# Nanobody mutations against the flagellar biosynthesis repressor FlbT

Target, bacterial FlbT: MPLKLTLKPDEKVLIGTAVITNAGQKCEIIIQNTVPVVREKDIITAENADTIVKKIYHVILNMYVEPKNEPEYHEVYFKLVKELFNACPDQVVLAMIMEVSQKILEGNHYQALKKCKKLLNFEAELLANVPG

Starting nanobody, numbered sequentially along the chain: QVQLVESGGGLVQAGGSLRLSCAASGITSDDYLIGWYRQAPGKERELVAGITVSGSFTYYADSVKGRFTISRDNAKNTVYLQMNSLKPEDTAVYYCAALELSPRIRMYWGQGTQVTVSS

All structures and outcomes here are predictions, with no affinity measurements behind them.

## Y59W

Problem: The binder's Tyr59, in CDR2, rests against target Leu94 and Ala95. What does tryptophan do there?

Solution: The candidate scores level with the starting design, which remains the reference. Trp59 meets target Gln91 and Ala95, so one large aromatic seems able to replace another.

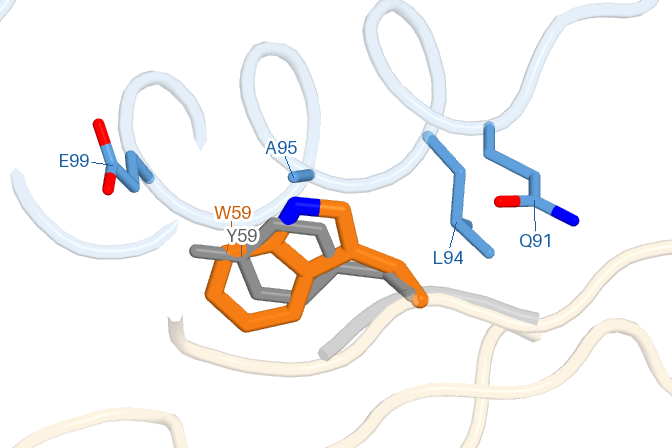
Y59W beside target Gln91, Leu94 and Ala95, with the old side chain gray, the new one orange and target residues blue. Throughout, dashed lines are the polar contacts of just the one model drawn; the text follows the consensus of the predictions, so the two can differ.

## T52I and Y59D

Problem: In CDR2, Thr52 grazes target Leu94, while Tyr59 covers Leu94 and Ala95. How do isoleucine and aspartate fare?

Solution: They score below the reference, with no reliable binding pose predicted. A charge against this nonpolar patch may be costly, though either mutation could be responsible.

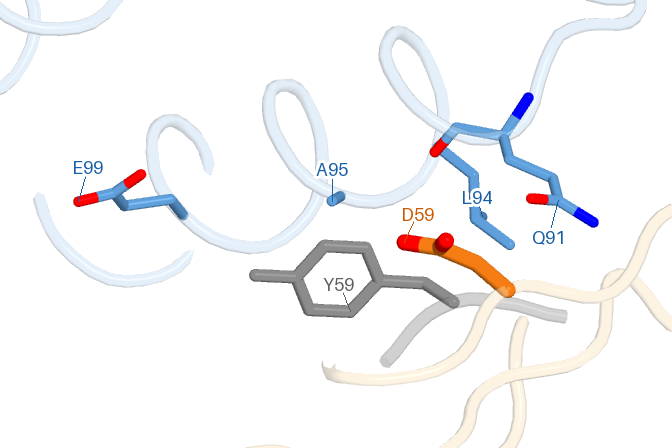
Y59D near target Gln91, Leu94, Ala95 and Glu99.

## S29N

Problem: Ser29 in CDR1 has no consistent contact with FlbT. Does asparagine make a difference?

Solution: This candidate scores far above the reference and replaces it. Asn29 makes no lasting contact either, but the interface shifts: binder Leu33 trades target Phe85 for Ile97, binder Leu47 and Thr52 reach target Ala95 and Phe85 respectively, and binder Ile105 loses a backbone hydrogen bond to target His74. The effect may come indirectly, through loop shape.

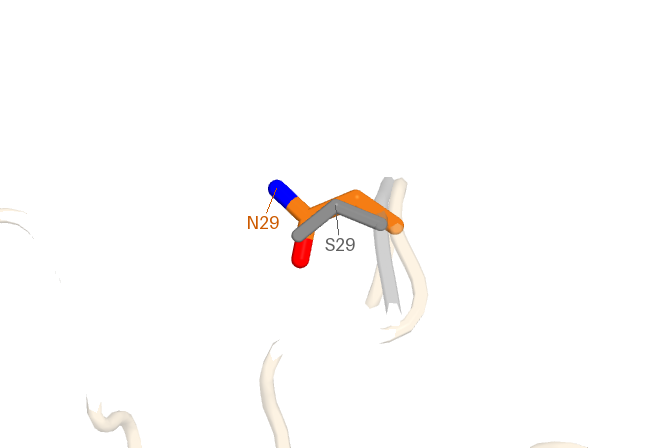
S29N, with no target residue close enough to draw.

## T52L and M107S

Problem: Thr52 now lies against target Phe85, and Met107 in CDR3 against target Gln102. What follows from leucine and serine?

Solution: The pair scores far below the reference, and its placement on FlbT becomes uncertain. Serine may be too short to fill methionine's space, but its effect is not isolated.

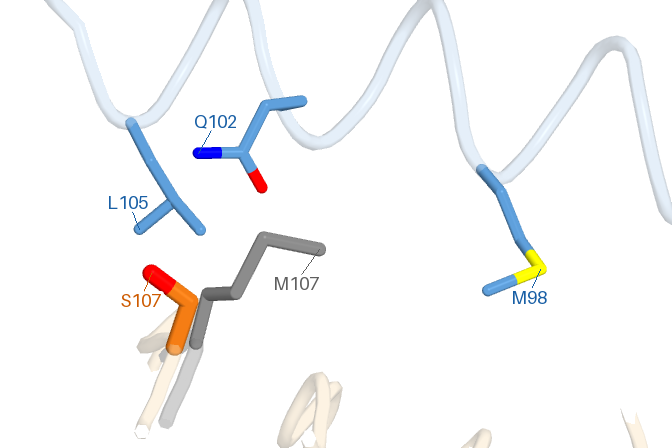
M107S near target Met98, Gln102 and Leu105.

## D31W

Problem: Asp31 in CDR1 touches target Phe78 and forms a salt bridge with Lys82. How does tryptophan compare?

Solution: It scores below the reference. Trp31 spreads over target Phe78, Lys82 and Phe85, while the salt bridge goes and binder Thr52 leaves Phe85. A small polar residue may suit this spot better than a bulky ring.

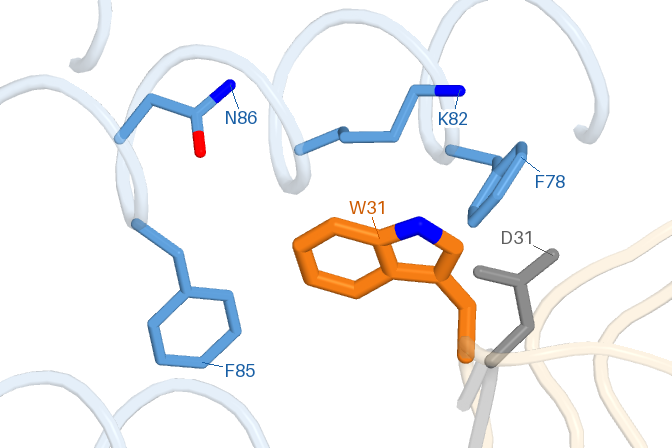
D31W with target Phe78, Lys82, Phe85 and Asn86.

## G35F

Problem: Gly35 in CDR1 only brushes target Met98. What happens with phenylalanine?

Solution: The score falls far below the reference, and no dependable pose emerges. Glycine probably leaves room for target Met98 or neighboring binder side chains, which a ring would crowd.

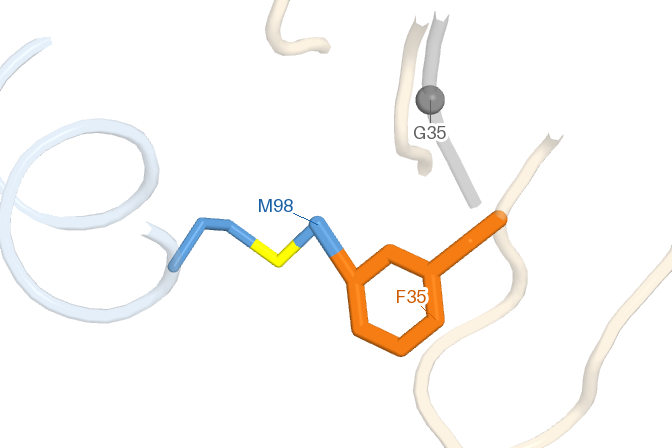
G35F beside target Met98.

## I34L and F57I

Problem: Ile34 in CDR1 skims target Met98, and Phe57 in CDR2 sits on target Phe85 and Pro89. How do leucine and isoleucine perform?

Solution: Together they score above the reference, and both carry forward. Leu34 still only skims Met98, whereas Ile57 adds target Asp90 and Leu94 to the old contacts, and binder Leu33 returns to Phe85. A branched chain may nestle better between the target's loop and helices, though neither mutation is tested alone.

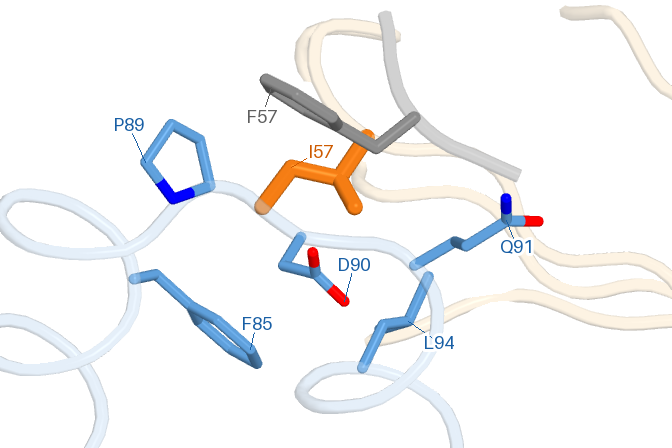
F57I among target Phe85, Pro89, Asp90, Gln91 and Leu94.

## P103Y

Problem: Pro103 in CDR3 makes glancing contact with target His74 and Glu75. What does tyrosine change?

Solution: The candidate ties with the reference, which stays. Tyr103 merely grazes target Phe78, and binder Asp31 and Leu101 lose contact with that ring. Position 103 appears peripheral.

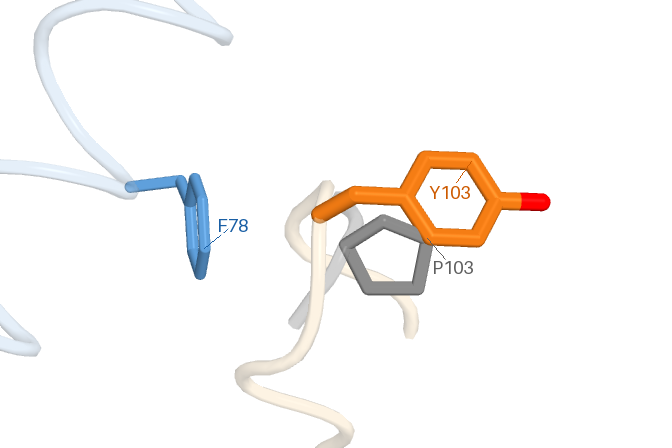
P103Y near target Phe78, with the old binder laid onto the new pose.

## Y59H and R104L

Problem: Tyr59 now contacts target Gln91 and Ala95, and Arg104 in CDR3 contacts target Pro71. What about histidine and leucine?

Solution: This combination scores below the reference. His59 keeps only Ala95, while Leu104 touches Pro71 and gains target His74. The smaller ring's reduced coverage is a possible cause.

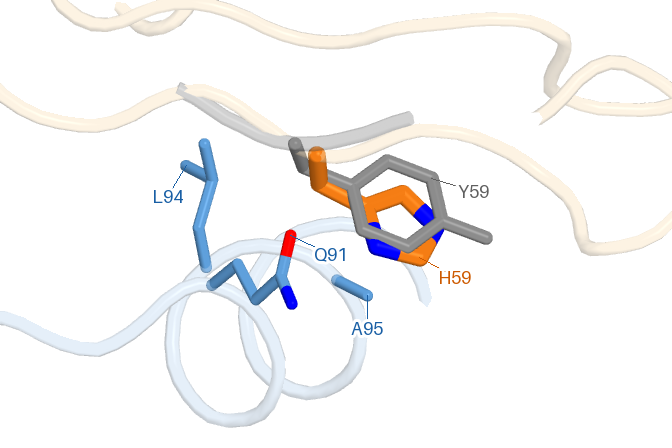
Y59H with target Gln91, Leu94 and Ala95.

## Y59P and S102L

Problem: Tyr59 meets target Gln91 and Ala95, while Ser102 in CDR3 hydrogen-bonds to target Glu75 and touches Phe78. How do proline and leucine do?

Solution: The candidate lands below the reference. Pro59 reaches target Gln91, Leu94 and Ala95, and Leu102 retains Phe78 but loses the hydrogen bond. That loss, or proline straining the binder's strand, could explain the drop.

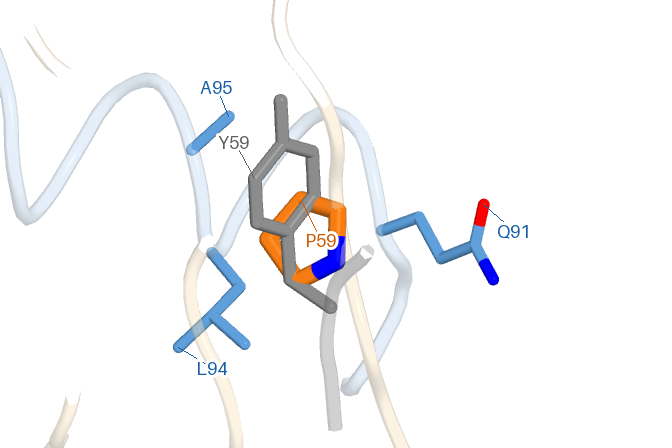
Y59P against target Gln91, Leu94 and Ala95.

## L101H and R104K

Problem: In CDR3, Leu101 leans on target Phe78 and Arg104 on target Pro71. What comes of histidine and lysine?

Solution: The score is about unchanged, and the reference stands. His101 keeps Phe78, adds target Tyr77 and hydrogen-bonds to target Ser101, while Lys104 leaves Pro71 and only brushes His74. Gains and losses may cancel.

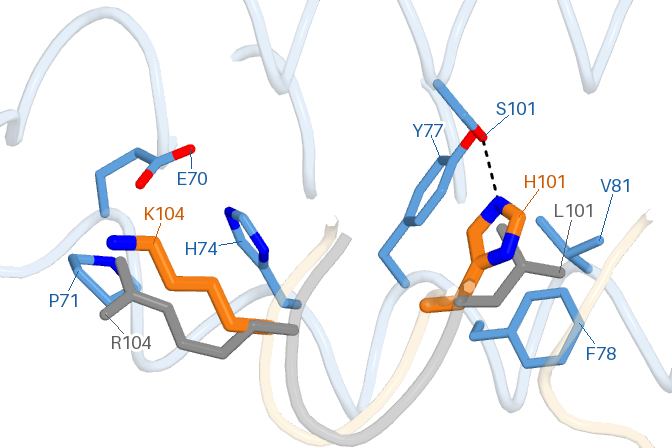
L101H and R104K near target Pro71, His74, Tyr77, Phe78 and Ser101.

## L33V and M107V

Problem: Leu33 in CDR1 contacts target Phe85, Leu94 and Met98, and Met107 contacts target Gln102 and Leu105. What if both become valine?

Solution: The result scores far below the reference. Val33 loses Phe85 and Val107 loses Gln102. Both sites seem to need longer side chains, although their shares of the loss are unknown.

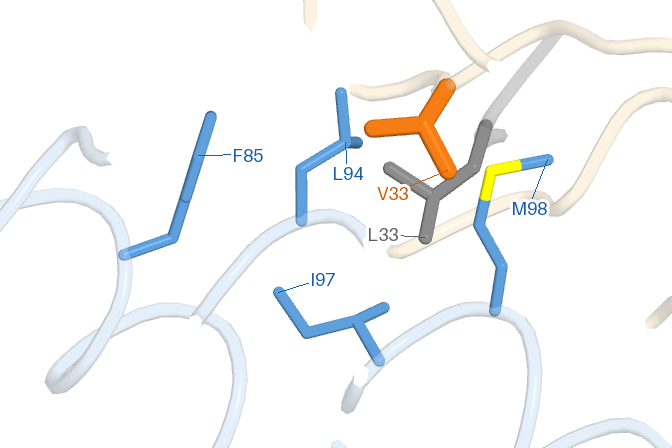
L33V facing target Phe85, Leu94, Ile97 and Met98.

## I57V and Y59L

Problem: Ile57 spans target Phe85, Pro89, Asp90 and Leu94, while Tyr59 meets Gln91 and Ala95. How do valine and leucine compare?

Solution: They score below the reference. Val57 touches only target Gln91 and Leu94, and Leu59 covers Gln91, Leu94 and Ala95. Withdrawal from Phe85 and the adjoining loop may matter, as may the missing aromatic ring.

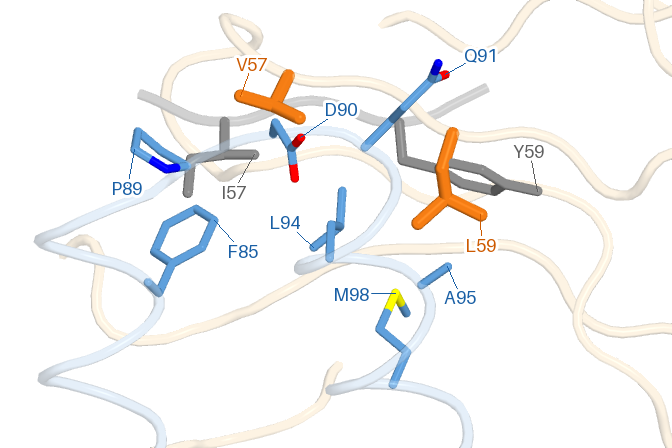
I57V and Y59L near target Phe85, Pro89, Asp90, Gln91, Leu94 and Ala95.

## T52Q

Problem: In the current reference, Thr52 just grazes target Leu94. What does glutamine do?

Solution: It scores on a par with the reference and is not kept. Gln52 reaches target Phe85, while binder Ile105 loses target Leu105, perhaps an even trade.

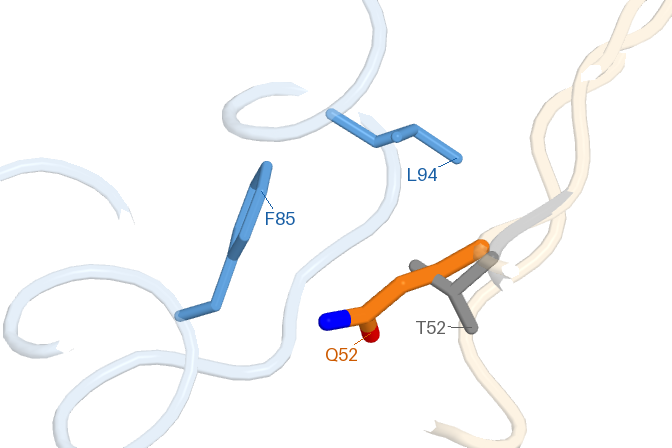
T52Q near target Phe85 and Leu94.

## D31N

Problem: Asp31 now touches target Phe78 without a salt bridge to Lys82. How does asparagine fare?

Solution: It scores above the reference and takes its place. Asn31 still touches Phe78, so new contacts do not explain the gain. A neutral amide may sit more comfortably beside the ring than a charge, without tryptophan's bulk.

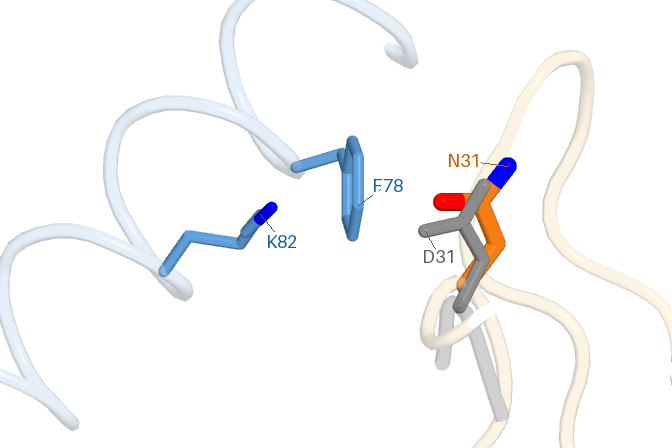
D31N beside target Phe78 and Lys82.

## T52L and M107L

Problem: Thr52 lightly touches target Leu94, and Met107 rests on target Gln102. What if both become leucine?

Solution: The pair scores below the reference. Leu52 gains target Phe85, and Leu107 contacts target Gln102 and Leu105. These contacts leave the decline unexplained.

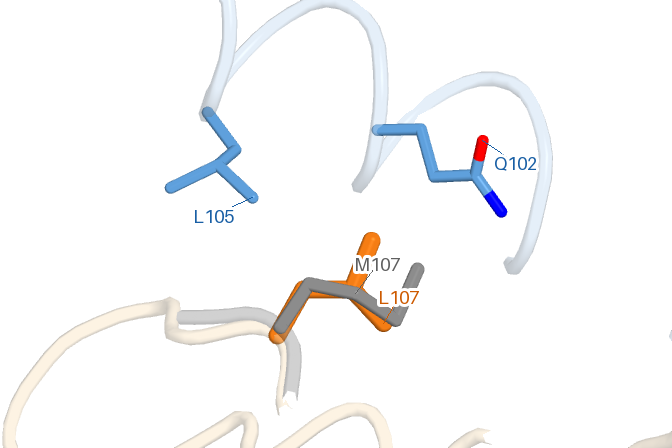
M107L with target Gln102 and Leu105.

## T58Q and S102I

Problem: Thr58 in CDR2 skims target Gln91 and Leu94, while Ser102 hydrogen-bonds to target Glu75 and touches Phe78. What do glutamine and isoleucine bring?

Solution: The candidate scores below the reference. Gln58 only grazes Gln91, and Ile102 abandons both its partners for target Lys82, which loses its salt bridge with binder Asp30. As with S102L, the missing hydroxyl is a plausible but unisolated cause.

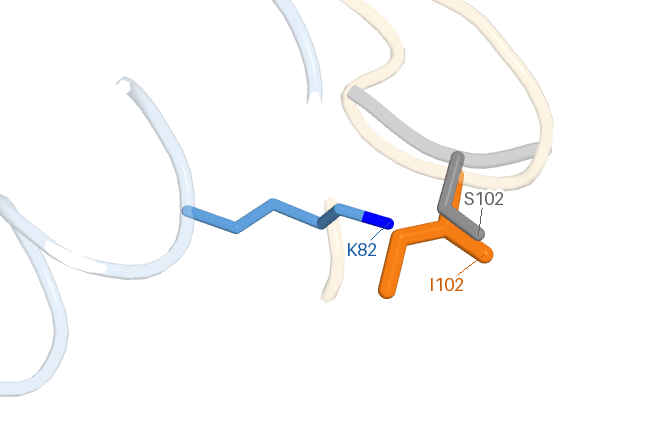
S102I near target Lys82, with the old binder laid onto the new pose.

## What the predictions favor against FlbT

The best design carries S29N, D31N, I34L and F57I. It scores far above the start, with a confidently predicted interface.

Final sequence: QVQLVESGGGLVQAGGSLRLSCAASGITNDNYLLGWYRQAPGKERELVAGITVSGSITYYADSVKGRFTISRDNAKNTVYLQMNSLKPEDTAVYYCAALELSPRIRMYWGQGTQVTVSS

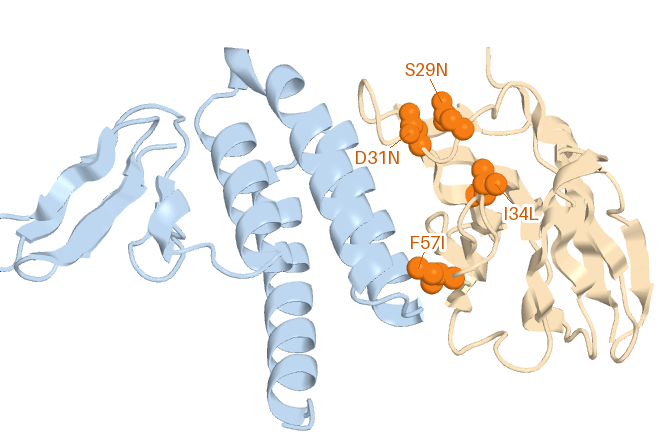
The final complex, target pale blue and binder pale orange, with side chains that differ from the start as orange spheres.

The predictions favor nonpolar side chains with enough reach to cover FlbT's helical face. Binder Leu33, Leu47 and Leu99 gather around target Met98, Ile57 extends to target Phe85 and Pro89, and a large aromatic at 59 covers target Gln91 and Ala95. In CDR3, Leu101 meets target Phe78, Ile105 lies between target His74 and Leu105, and Met107 rests on target Gln102.

Polar contacts complete the modelled interface: binder Asp30 with target Lys82, Tyr37 with Gln102, and Ser102 with Glu75. Asparagine is favored at binder positions 29 and 31, each supported by a single mutation.

Bulky rings at 31 and 35 are best avoided. Paired mutations also argue, less firmly, against shortening 33, 57 or 107, replacing the large aromatic at 59, or making 102 hydrophobic. Extra contacts alone do not ensure stronger predicted binding.